Side-chain replacements in a minibinder against SecB

The target is preprotein translocase subunit SecB from Eubacteriales.

Target sequence: MKKQVVAHKVQLLDVFIEKINCQRVADFQSGIPYDVVFSVKAKTINNNLAYGYFRIKILFDKEPKIFNLDITVRGEFKCEKTTNRTELKRFVEQQGLPLLLPWARQAVASLTLSMGLPPLLLPLIDVFATIRSNEPVKEESKGSKG

Starting binder: NNPPLPNIRLMKEEIPDETLKRFVELLASLSPEAKKVVEEAEKKGADLEEILLKAQKKVMKSSPEVKRKYKEVEKELRKVGIIFLGPEDLQQ

Every structure and binding outcome here is a computed prediction, with no measured affinity behind it.

1. The P4Q variant is one to drop, as it is predicted to bind the target worse. Binder P4 sits in the N-terminal loop and rests against target G31. With glutamine there, the binder cannot be placed reliably. Proline restricts the backbone, so the likely cost is a floppier loop. The starting sequence remains the working design.

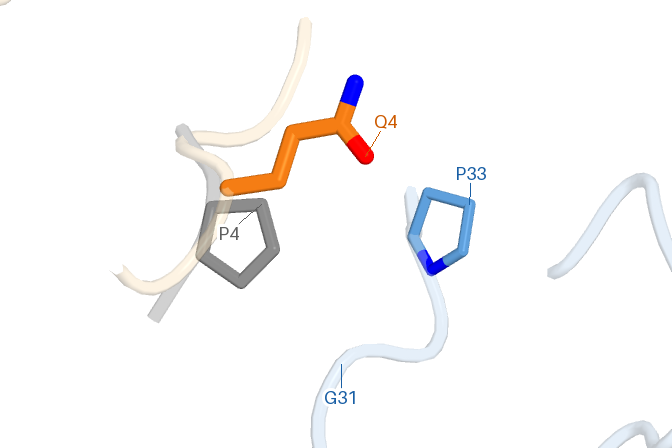
P4Q near target G31 and P33, with the old side chain in gray, the new one in orange and target residues in blue. These views use one predicted model apiece and draw its polar contacts as dashes; some don't hold up in repeat predictions, and the text doesn't count them.

2. The L90P form of the binder is modelled to grip the target far less tightly. L90, in the binder's C-terminal loop, only grazes target P123, yet the variant has no dependable binding arrangement. So light a contact does not explain so large a loss. Leucine stays.

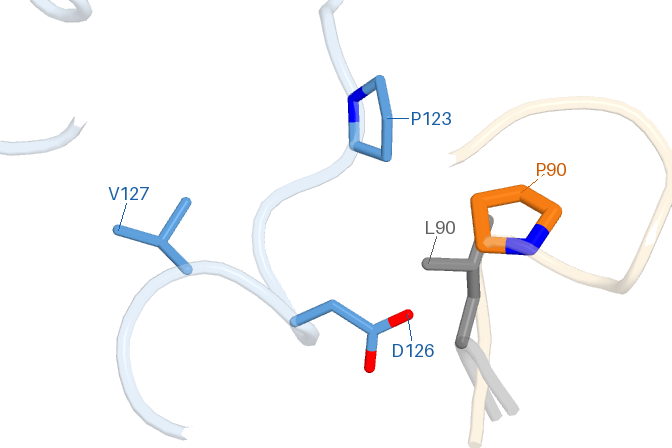
L90P with target P123, D126 and V127.

3. N7K is likely to be highly detrimental to binding, relative to the working design. Binder loop residue N7 lies against target D35, hydrogen-bonds to it through both side chain and backbone, and pairs its backbone with target V36. Lysine might look like a natural partner for aspartate, but no trustworthy complex emerges. The site probably needs asparagine's short reach and hydrogen-bond geometry more than an opposite charge.

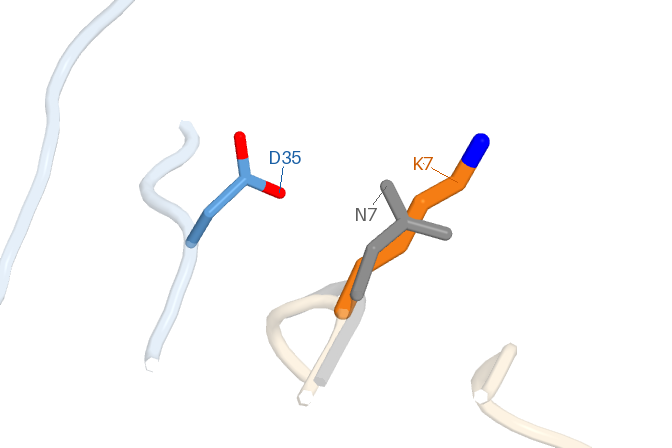
N7K beside target D35.

4. L85K in the binder is expected to lower affinity for the target sharply. L85 belongs to the binder's second strand and just brushes target T130, while the lysine variant's position on the target is uncertain. The leucine may support local hydrophobic packing that a charge would disturb, though the contact alone does not establish that.

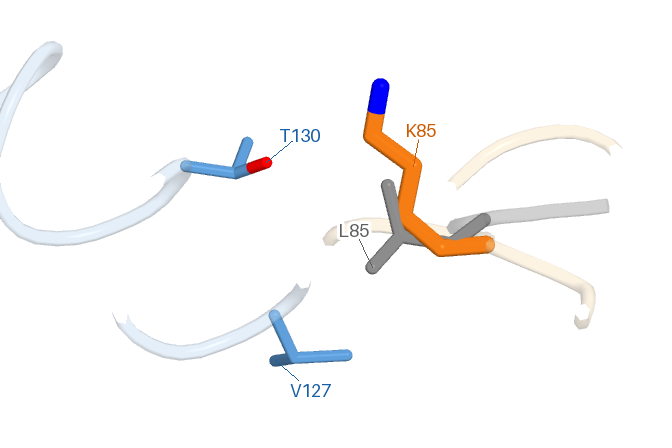
L85K laid onto the earlier design's pose, with target V127 and T130.

5. Per the model, I8K probably impairs recognition of the target severely. I8, on the binder's first strand, sits against the aromatic side chain of target F38. With lysine, no reliable bound structure is obtained. A reasonable inference is that this nonpolar surface suits isoleucine and offers little to compensate for stripping water from a charged group.

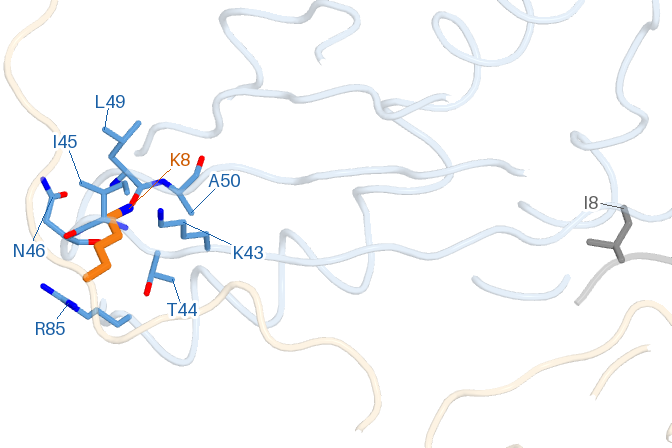
I8K laid onto the earlier design's pose, with target K43, T44, I45, N46, L49, A50 and R85.

6. With R78T in place, predicted binding falls steeply. R78, in the binder's fourth helix, makes only glancing contact with target N134, and the variant's docking is too uncertain to read. Threonine is shorter, uncharged and less comfortable in a helix, any of which could matter, but the contacts leave the cause open.

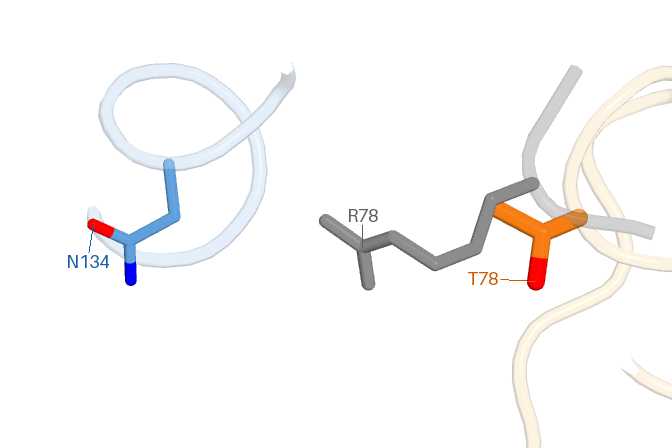
R78T beside target N134.

7. The L90V variant is another to drop, with much worse computed binding. In place of binder L90's faint touch on target P123, there is again no well-defined complex. Valine keeps the hydrophobic character and the backbone NH, so proline's peculiarities cannot account for both results here. Leucine's length or backbone preferences may be what counts.

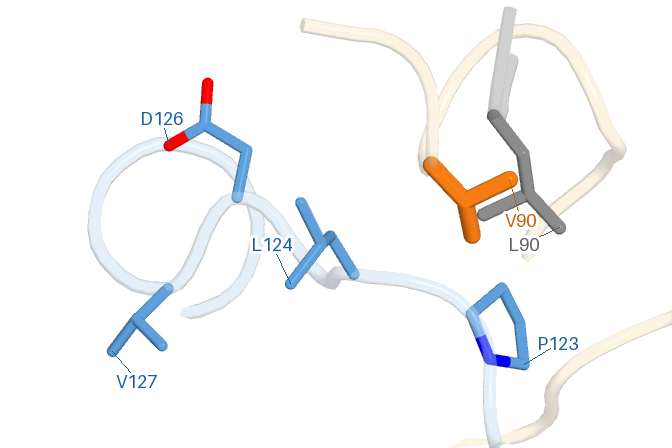
L90V with target P123, L124, D126 and V127.

8. The E13G form of the binder is predicted to grip the target more tightly. Position 13 lies in the loop just past the binder's first strand, and its backbone hydrogen bond to target V40 survives the replacement. The gains appear elsewhere: binder P6 meets target D35, binder R9 hydrogen-bonds to the backbone of target F38, and binder E49 forms a salt bridge with target R55. Glycine's flexibility, or the loss of a negative charge, may let the interface settle better. E13G joins the working design.

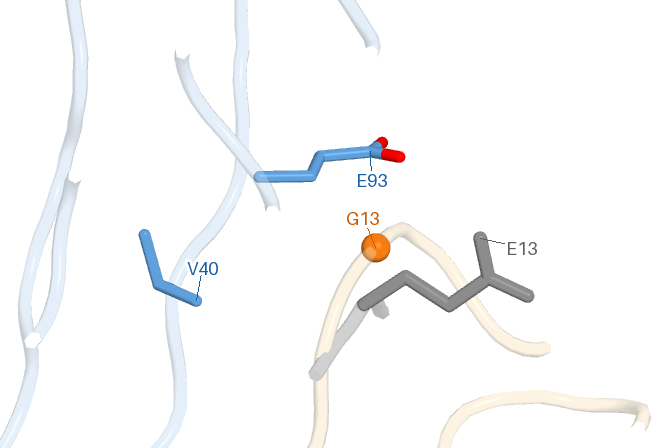
E13G with target V40 and E93.

9. L85P is likely to be very damaging to binding, compared with the new working design. Here binder L85 rests on target T130, whereas the proline variant cannot be positioned with any certainty. Proline lacks a backbone NH and fits poorly in most strands. Together with L85K, this suggests a need for a hydrophobic residue that also suits a strand.

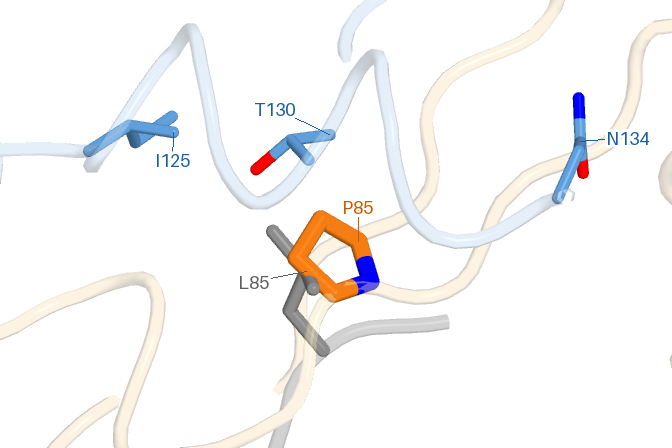
L85P with target I125, T130 and N134.

10. M11S in the binder is expected to leave affinity for the target about intact. At this first-strand position, serine keeps methionine's backbone hydrogen bonds to target F38 and V40 and its contact with target S39. The extra bond from binder R9 to the target F38 backbone disappears at no evident cost. Position 11 seems to work mainly through its backbone. The working design keeps methionine.

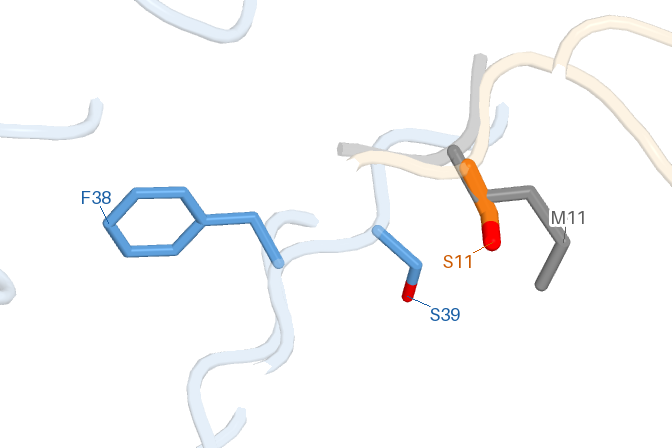
M11S with target F38 and S39.

11. Per the model, L10I probably enhances recognition of the target. L10, in the binder's first strand, contacts target F38 and L97. Isoleucine holds on to F38 and trades L97 for target V127, T130 and I131. Its beta-branched shape favors strands and may fit this largely nonpolar patch better. The gain comes although binder L5 and P6 lose touch with target P123 and D35, respectively, and binder R9 loses its extra bond to target F38. L10I is carried forward with E13G.

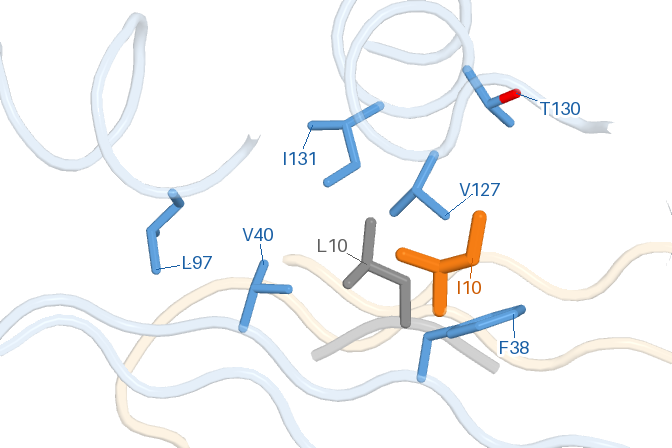
L10I among target F38, V40, L97, V127, T130 and I131.

12. With E14D in place, modelled binding falls. Binder loop residue E14 forms a salt bridge with target K41, and aspartate keeps that bridge while also pressing against the lysine. However, binder K12 loses its salt bridge to target E135, and binder R78 comes away from target N134. Reaching the same partner with a shorter side chain may shift the binder at the expense of other contacts. Glutamate stays.

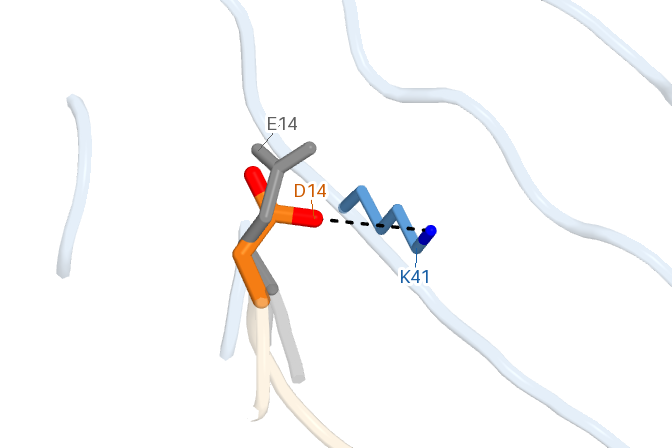
E14D beside target K41.

13. The E50Q variant brings no real gain or loss in predicted binding. E50, on the binder's third helix, leans on target L59, which glutamine only skims. The two side chains are similar in size, and neither the charge nor the closer contact appears essential. The working design retains E50.

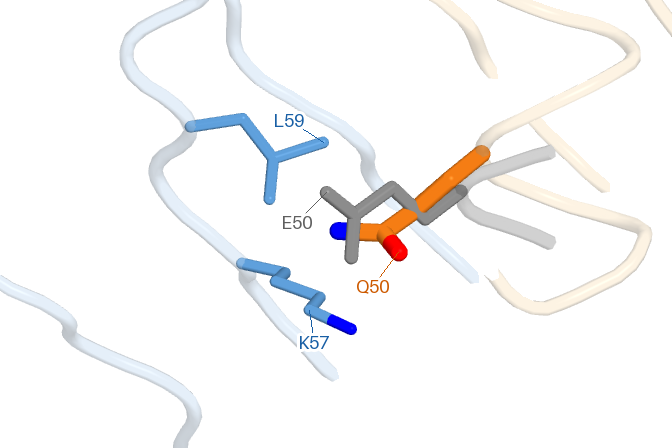
E50Q with target K57 and L59.

14. The N7L form of the binder is computed to hold the target far less tightly. Leucine preserves the backbone bonds to target D35 and V36 and still lies against D35, but it cannot make asparagine's side-chain hydrogen bond. Contacts from binder P4 to target G31 and from binder M11 to target S39 also vanish. Read alongside N7K, this points to a precisely placed polar bond that helps anchor the segment, and N7 stays.

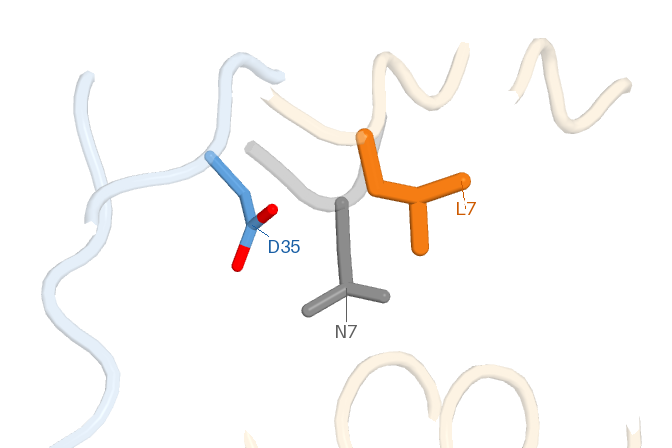
N7L beside target D35.

15. R9L is likely to be strongly beneficial for binding, relative to the working design. This first-strand position keeps its backbone pairing with target V36 and F38, and leucine adds a nonpolar contact with target V37. Binder P3, P6 and E49 gain contacts with target Y34, D35 and V37, respectively, while binder K12 loses its bridge to target E135. Either the new packing or the removal of a bulky positive side chain could be responsible. R9L enters the working design.

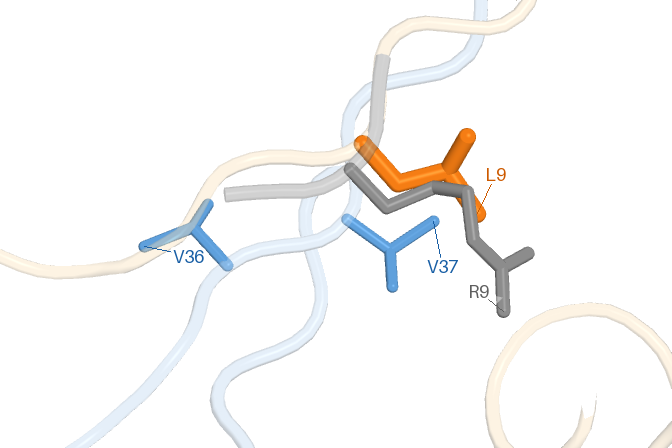
R9L with target V36 and V37.

16. L9A in the binder is expected to leave affinity essentially unchanged. Alanine keeps the backbone bonds to target V36 and F38 but gives up the contact with target V37, and binder P4 slips off target G31. Since leucine's packing appears dispensable, the previous gain probably owes more to removing arginine, which may be a poor match for target strands bearing R55 and K57. Leucine is retained.

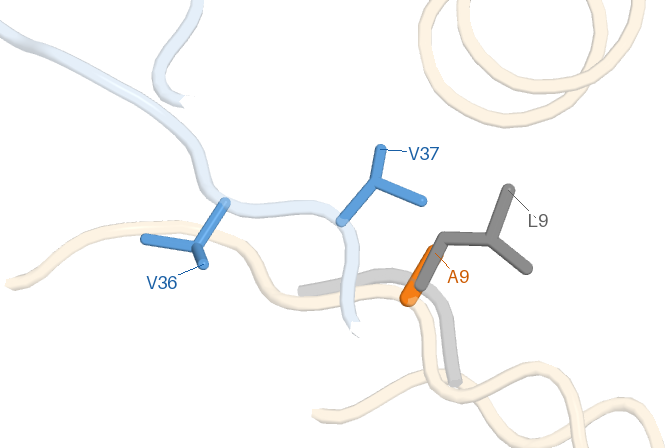
L9A with target V36 and V37.

The best design overall is R9L+L10I+E13G, which has a confidently modelled interface and is predicted to bind far better than the start.

Final binder: NNPPLPNILIMKGEIPDETLKRFVELLASLSPEAKKVVEEAEKKGADLEEILLKAQKKVMKSSPEVKRKYKEVEKELRKVGIIFLGPEDLQQ

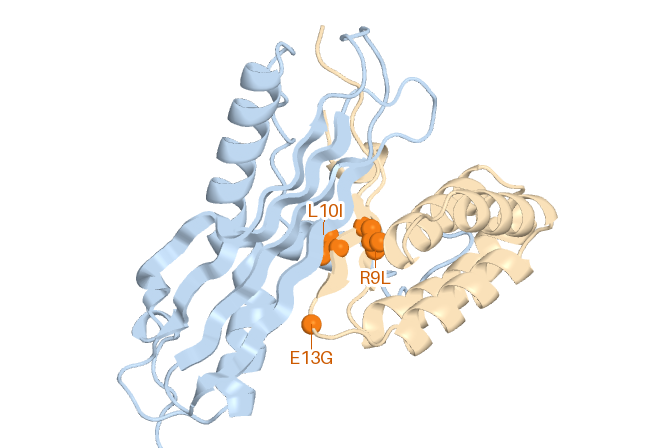
The whole final complex, with the target in pale blue, the binder in pale orange and the R9L, L10I and E13G replacements as orange spheres.

The predictions favor a binder that pairs a strand with the target's edge, using the backbone at binder positions 7, 9, 11 and 13 to hydrogen-bond to target V36, F38 and V40. Along that stretch, they favor asparagine at 7 for target D35 and hydrophobic residues at 8 and 10 for target F38. Isoleucine outranks leucine at 10, although in the final complex it contacts target F38 and L97 just as leucine does at the start, so its exact partners are uncertain. Position 9 does better with leucine or alanine than with arginine, 11 accepts methionine or serine, 13 prefers glycine to glutamate, and 14 prefers glutamate to aspartate beside target K41.

Around the strand, the modelled interface matches charges: binder D47 with target K57, binder E49 with target R55, binder K54 with target D61, and binder K57 with target D35 and D61. None of these pairs is tested directly. The replacements to avoid for predicted affinity are lysine or leucine at binder position 7, lysine at 8 and glutamine at 4. The predictions also favor keeping binder R78, L85 and L90, where the target contacts look modest but every replacement tried carries a large cost.